The target is ClpS from Chitinophaga, an adaptor protein that delivers substrates to the ATP-dependent Clp protease.

Target sequence: MDKMYNVHISGYREGKLPFVSLVKLLLKYKNMSLEDARATVDKVWARKPIAVEFTDLNTATEFSKSADEAGLNCIVNEQP

The site is mostly helical and mixes hydrophobic side chains (V20, V23, L34, W45) with charged ones (K24, E35, R38, D42), while an adjoining loop supplies R47 and K48. The binder is an antibody Fv. Its residues carry the prefix VH or VL and are numbered sequentially along each chain; residues without a prefix belong to the target.

Starting design: VH: QVQLLESGAELARPGASVKLSCKASGYTFTDHIMQWVRQRPGQGLEWIGAIYPENGVTRYSQKFKGKATLTADTSSSTASMQLSSLASEDSAVYYCARLLGERDYWGQGTSVTVSS VL: DIQMTQSPSSLSASLGGKVTITCKANQDVLLFLAWYQHKPGKGPRLLIYYASNLRSGISSRFSGSGSGRDYSFSISNLEPEDAATYYCLQTVDIPYTFGGGTKLEIK

Structure prediction before any mutation:
């Protein structure tokens, strides 16, 4: 059975403006359209939690580490 | 069809406040950020701020913090901008807009004139 | 804040000619760059979205290109109706910021 992993982004740290970095990460790792990447990032600046799905834990961890470095609050979980 | 219908022209005295409205139709109002933009006479376009109507979260250009207050009424699908402590430099045309790739929609503009 | 430097601020060109307008950002805007036409008494009109995509219903005489920090917009086969002020807009990060505008006159 294929395992799925979520990177949960619940917000961003005070004094950080991570939105350009988040757009870059979504385009690099998820091959989103520009419209979908814009809409996803808009949720984050509106303080709505999001989840980004991955099929590979190492990739999810790389994404999560880069997002955290940009100032995003992230947790990686395996889906049930 | 998506439409953004703005309120009518405003004439105000210095120091007063006005509230501009933008009624949205043809899409799910709560799902999309509403933007506000102005153009002063002889000047370029300026982004004022934006609101996410579902939860009321706002962001403002630093220039407009304290000047503009954005709200949204989800029951009437209406976004509003209050401009406070009006001065002559606030005289402009004010637009609401939804900016999302090709699905870019603008109101017709509301003229605000501040005169003594 | 992302600053957009648009050039030229004005230009004049002949019917049937071609003009090119540029916008340079002080940081990467990742193709989140639109071009608008604005005429007195009307709201802005979207021409190009995401740097190079022509909006449905807009003439193919309009085009856009670029990436990163450097973007270009061109109008070919100039017509009298092209006289307007043109703006770029970045939408990668808030506050969204417009270029200073380019006023195009047709001789």
């Amino acid at each position: 059975m294929d395992k799925m992993y979520n990177v949960h982004i619940s917000g961003y740290r005070e004094g950080k403006l991570p939105f350009v970095s988040l757009v870059k990460l979504l385009l690099k790792y998820k091959n989103m359209s520009l419209e979908d990447a814009r809409a996803t990032v808009d949720k984050v600046w509106a303080r709505k939690p999001i989840a980004v799905e991955f099929t590979d834990l190492n990739t999810a961890t790389e994404f999560s580490k880069s997002a955290d470095e940009a100032g995003l609050n992230c947790i990686v979980n395996e889906q049930p | 069809q998506v439409q953004l219908l703005e309120s009518g022209a405003e004439l105000a005295r210095p120091g007063a406040s006005v509230k501009l409205s933008c009624k949205a139709s043809g899409y799910t109002f709560t799902d999309h950020i509403m933007q506000w933009v102005r153009q002063r006479p002889g000047q370029g376009l300026e982004w004022i701020g934006a609101i996410y109507p579902e939860n009321g979260v706002t962001r403002y250009s630093q220039k407009f913090k304290g000047k503009a207050t954005l709200t949204a009424d989800t029951s009437s699908s209406t976004a509003s901008m209050q401009l406070s402590s009006l001065a002559s430099e606030d005289s402009a045309v004010y637009y609401c807009a939804r900016l999302l790739g090709e699905r870019d929609y603008w109101g017709q503009g509301t003229s605000v004139t501040v005169s003594s | 804040d992302i600053q957009m430097t648009q050039s030229p601020s004005s230009l004049s060109a002949s019917l049937g000619g071609k003009v090119t307008i540029t916008c340079k950002a002080n940081q990467d805007v990742l193709l989140f760059l639109a071009w608008y036409q604005h005429k007195p008494g009307k709201g802005p009109r979207l021409l190009i979205y995401y740097a190079s995509n022509l909006r449905s219903g807009i003439s193919s005489r309009f085009s856009g290109s670029g990436s990163g920090r450097d973007y270009s917009f061109s109008i070919s086969n100039l017509e009298p109706e092209d006289a307007a002020t043109y703006y770029c807009l970045q939408t990668v990060d808030i506050p969204y910021t417009f270029g200073g505008g380019t006023k195009l006159e047709i001789k």

Every structure and outcome described here is computed, and none has been measured.

## Candidate 1: VL F32→L

VL F32→L, in CDR-L1, weakens predicted binding. The phenylalanine lies against V23, L34 and R38, whereas leucine reaches only the first two. A flat ring can rest along an arginine side chain, and losing that contact probably accounts for the cost.

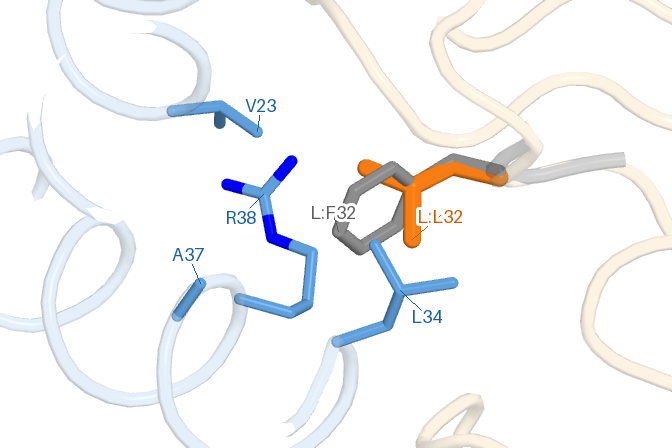
VL F32→L beside V23, L34, A37 and R38, with the old side chain gray, the new one orange and target residues blue. These views use one predicted model apiece and draw its polar contacts as dashes; a bond that most other predictions lack is treated as absent in the text.

## Candidate 2: VL Y50→R

With VL Y50→R in CDR-L2, the modelled interface deteriorates. Tyrosine covers L34 and E35; arginine exchanges this for a salt bridge to E35. Contacts also shift elsewhere, with VL F32 losing V23. The charge pair seems a poor substitute for the ring's packing.

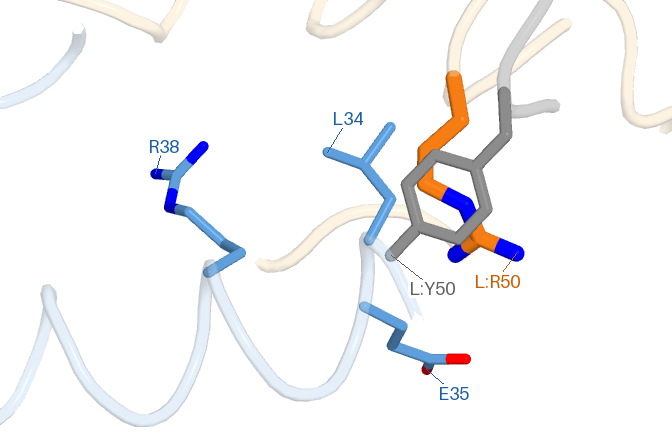
VL Y50→R with L34, E35 and R38.

## Candidate 3: VH I33→V

VH I33→V, in CDR-H1, leaves predicted binding about the same. Valine touches D42 and W45 just as isoleucine does, so the extra methyl group appears dispensable. The starting design is retained.

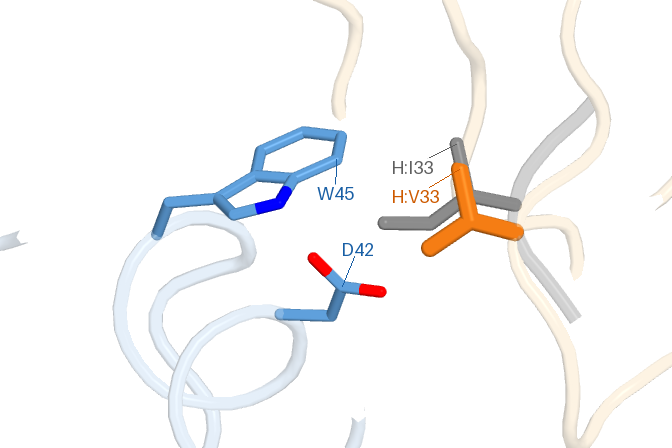
VH I33→V next to D42 and W45.

## Candidate 4: VL D28→S

The CDR-L1 mutation VL D28→S is expected to hurt. Aspartate only grazes V20 and K24, and serine keeps just the faint V20 contact. Charges attract without close packing, so removing an acid near the lysine may be what matters.

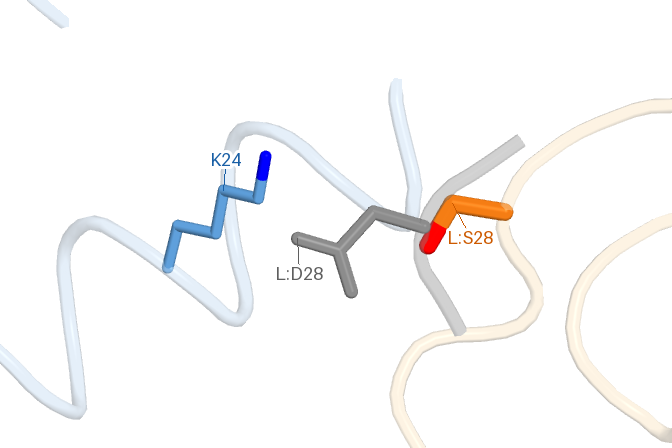
VL D28→S near K24.

## Candidate 5: VH I33→W and VL L31→V

Pairing VH I33→W with VL L31→V in CDR-L1 makes little difference to the modelled interaction. Tryptophan keeps W45 and trades D42 for A46, while the shorter valine nearly lets go of L34. W45 gains VL Y96 as a neighbour and loses VH A50. The mutations may each be neutral, or may offset one another.

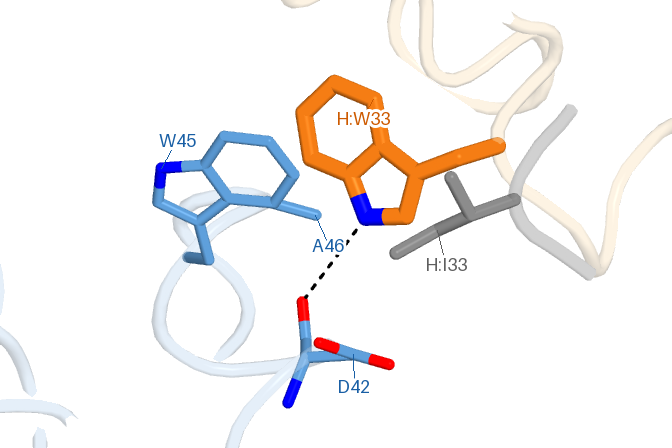
VH I33→W with D42, W45 and A46.

## Candidate 6: VH Y52→T and VL Y96→F

A candidate carrying VH Y52→T in CDR-H2 and VL Y96→F in CDR-L3 is expected to be a weaker binder. Threonine keeps the contact with A46 but falls short of K48, and phenylalanine loses the tyrosine's marginal contacts with R38 and D42. VH R59 also gives up its hydrogen bond to the W45 backbone. Lost packing on K48 is a plausible cause, though neither mutation is tested alone.

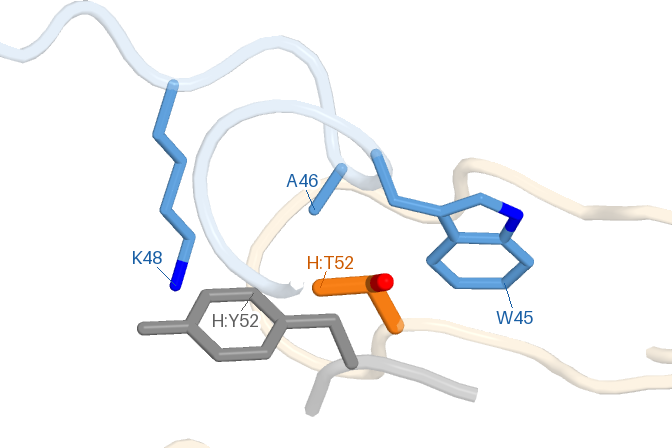
VH Y52→T beside W45, A46 and K48.

## Candidate 7: VH A50→L

The modelled interaction gets weaker with VH A50→L in CDR-H2. Both side chains touch W45, but with leucine the hydrogen bond from VH R59 to the W45 backbone disappears. There may be too little room beside the indole for a larger residue.

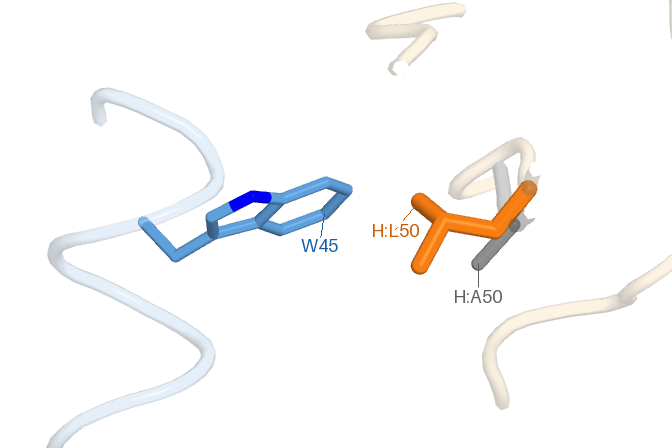
VH A50→L against W45.

## Candidate 8: VH L100→Q

VH L100→Q, in CDR-H3, makes predicted binding stronger. Leucine rests on R38, whereas glutamine has no lasting contact with the target, so the contacts do not explain the gain. A polar side chain may simply suit these charged surroundings better. This becomes the best design so far, and the mutation is carried forward.

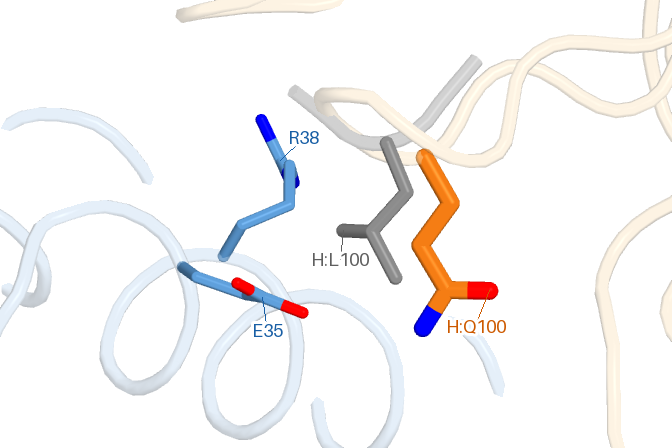
VH L100→Q near E35 and R38.

## Candidate 9: VH A50→Y and VL F32→M

When VH A50→Y accompanies VL F32→M, the modelled interface deteriorates sharply. Methionine preserves the contacts with V23, L34 and R38, and tyrosine still touches W45. However, VH I33 and VH R59 both lose W45, even as VL Y96 gains it. This rearrangement suggests crowding by the new tyrosine, although loss of the VL ring may contribute too.

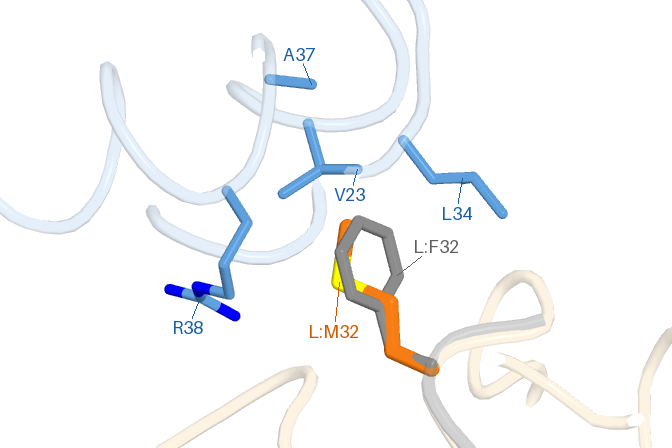
VL F32→M with V23, L34, A37 and R38.

## Candidate 10: VH I33→V and VL Y96→L

Predicted binding is essentially unchanged by VH I33→V together with VL Y96→L. Valine again holds D42 and W45. Leucine drops the faint contacts with R38 and D42, and the VL V92 backbone gains a hydrogen bond to R38. The ring of VL Y96 appears to contribute little.

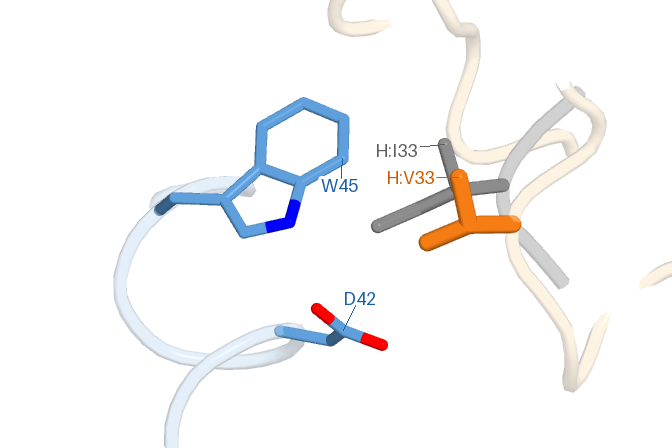
VH I33→V beside D42 and W45.

## Candidate 11: VL L30→V and VL F32→Y

Two CDR-L1 mutations, VL L30→V and VL F32→Y, give what is expected to be a stronger binder. Tyrosine retains the ring's packing on V23, L34 and R38 and adds a hydrogen bond to the L34 backbone. Valine releases V23 but stays on K24. Nearby, VL D28 forms a salt bridge with K24, and the VL V92 backbone bonds to R38.

The new hydroxyl is an attractive explanation, but the smaller valine could also help the loop settle, and their effects cannot be separated. Both join VH Q100 in the best design so far.

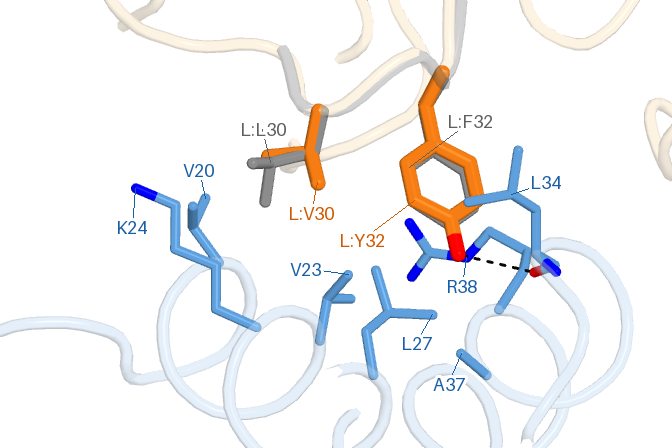
VL F32→Y and VL L30→V among V20, V23, K24, L27, L34, A37 and R38.

## Candidate 12: VH R103→K

VH R103→K, in CDR-H3, is expected neither to help nor to hurt. Arginine forms a salt bridge with E35, while lysine keeps the charge without any steady contact. That bridge seems to be worth little, as is common for ion pairs that compete with water.

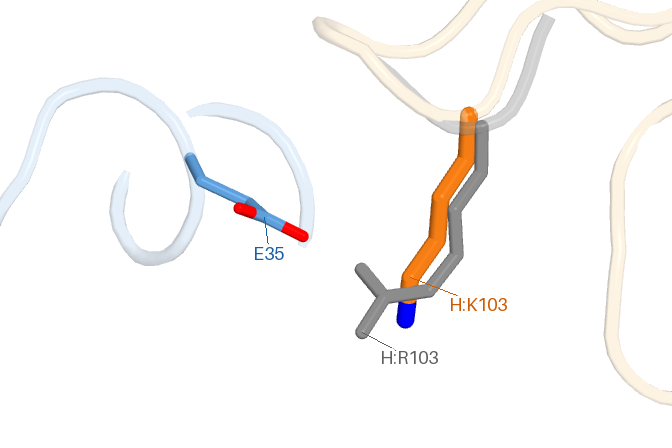
VH R103→K near E35.

## Candidate 13: VL D93→T

The modelled interaction holds steady with VL D93→T in CDR-L3. Either residue lies against V20, and VH V57 picks up a contact with R47. A negative charge is apparently unnecessary here.

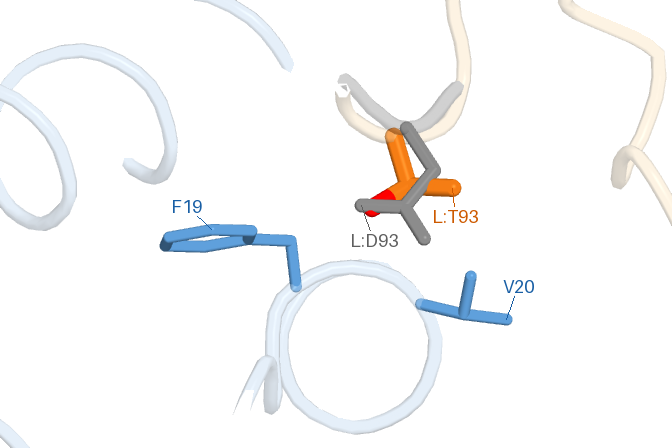
VL D93→T with F19 and V20.

## Candidate 14: VL V30→M and VL V92→M

Predicted binding is weaker after VL V30→M and the CDR-L3 mutation VL V92→M. VL M30 still meets K24, and VL M92 adds V23 to the existing contacts with V20 and R38. The salt bridge between VL D28 and K24 is lost, however. The longer, flexible side chains may disturb this corner, though either one could be responsible.

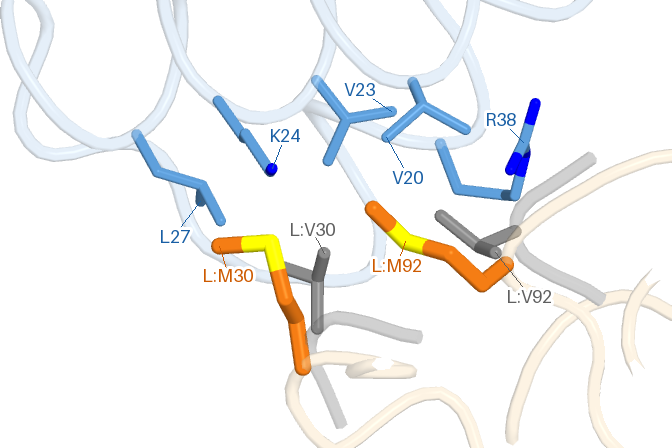
VL V92→M and VL V30→M among V20, V23, K24, L27 and R38.

## Candidate 15: VH A50→L

Introduced into the best design so far, VH A50→L is again expected to hurt. Leucine touches W45 as alanine does, and this time no other contact is lost. The hydrogen bond broken in candidate 7 is therefore unlikely to be the whole explanation; a tight fit would account for both results.

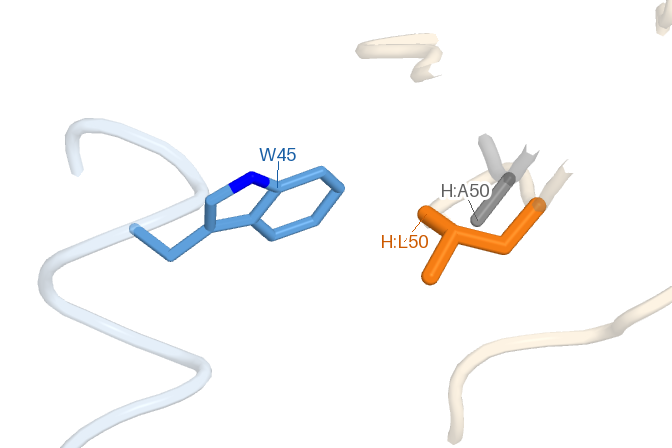
VH A50→L next to W45.

## Candidate 16: VL I94→L

VL I94→L, in CDR-L3, has no clear effect on predicted binding. The side chain moves from F19 to W45, and VH A50 loses its contact with W45. One hydrophobic contact seems to stand in for another.

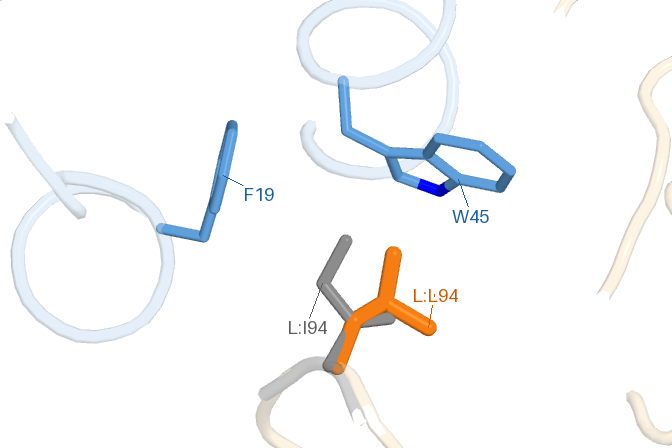
VL I94→L with F19 and W45.

## Candidate 17: VL D93→P and VL I94→M

The modelled interaction gets weaker when VL D93→P is combined with VL I94→M. Proline stays on V20, and methionine switches from F19 to W45. R38 loses its hydrogen bond to the VL V92 backbone and gains one to VL Y96. Since leucine makes the same switch to W45 at no apparent cost, proline's constraint on the backbone is the likelier cause, though it is not tested alone.

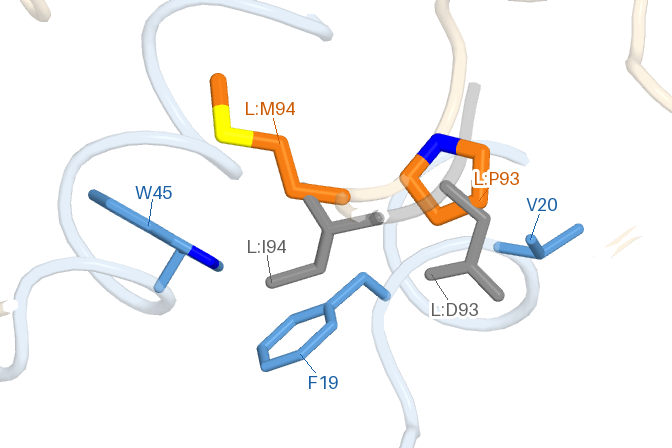
VL D93→P and VL I94→M beside F19, V20 and W45.

## Candidate 18: VL P95→A

With VL P95→A in CDR-L3, the modelled interface improves. Neither residue makes steady contact with the target, so the effect is presumably indirect, perhaps through a less constrained loop. The VL D93 backbone now bonds to R38, VH Y52 reaches W45, and VH R59 lies against L17. These gains accompany the loss of the VH A50 contact with W45 and of the hydrogen bonds from VH R59 to Y12 and W45. The mutation is kept.

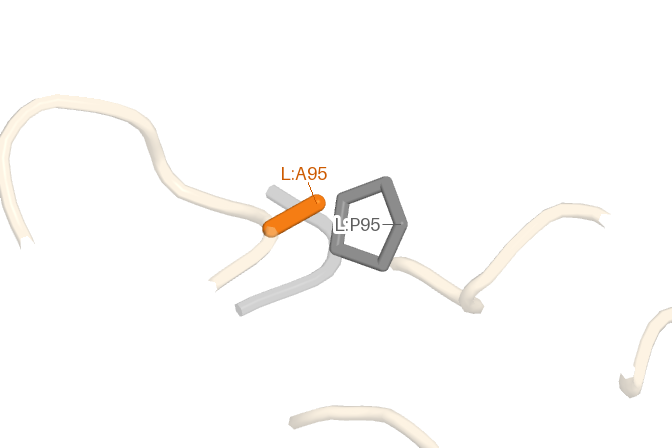
VL P95→A, with no target residue close enough to be drawn.

## The resulting design

Candidate 18 is the best design overall, carrying VH L100→Q, VL L30→V, VL F32→Y and VL P95→A. Its predicted binding is much stronger than that of the starting design, and its interface is modelled with confidence.

Final design: VH: QVQLLESGAELARPGASVKLSCKASGYTFTDHIMQWVRQRPGQGLEWIGAIYPENGVTRYSQKFKGKATLTADTSSSTASMQLSSLASEDSAVYYCARLQGERDYWGQGTSVTVSS VL: DIQMTQSPSSLSASLGGKVTITCKANQDVVLYLAWYQHKPGKGPRLLIYYASNLRSGISSRFSGSGSGRDYSFSISNLEPEDAATYYCLQTVDIAYTFGGGTKLEIK

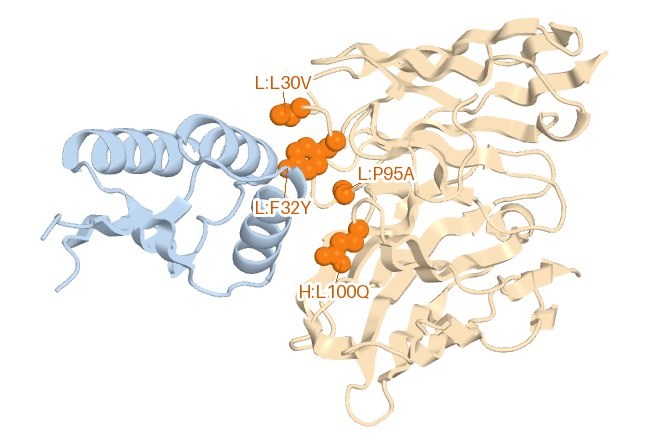
The whole final complex, with the target pale blue, the binder pale orange and side chains that differ from the start as orange spheres.

## What the predictions favor

On the VL side, the predictions favor aromatic rings around L34. VL Y32 spans V23, L34 and R38 and bonds to the L34 backbone, while VL Y50 covers L34 and E35. They also favor an acid at VL 28 near K24, and compact hydrophobic residues at VL 30 and VL 92. R38 is held by backbone hydrogen bonds from CDR-L3, where alanine is preferred to proline at VL 95.

On the VH side, the modelled interface centres on W45, A46 and K48. VH Y52 lies across all three, supported by VH I33, V57 and R59, a hydrogen bond from VH N55 and a salt bridge from VH E54. VH 50 is best kept small, and glutamine is preferred to leucine at VH 100. VH 33, VH 103, VL 93 and VL 94 tolerate modest substitutions.

The changes to avoid are bulk at VH 50, removal of the rings at VL 32 and VL 50, and loss of the charge at VL 28. Paired mutations also caution against shortening VH Y52, placing methionines at VL 30 and VL 92, or putting proline at VL 93.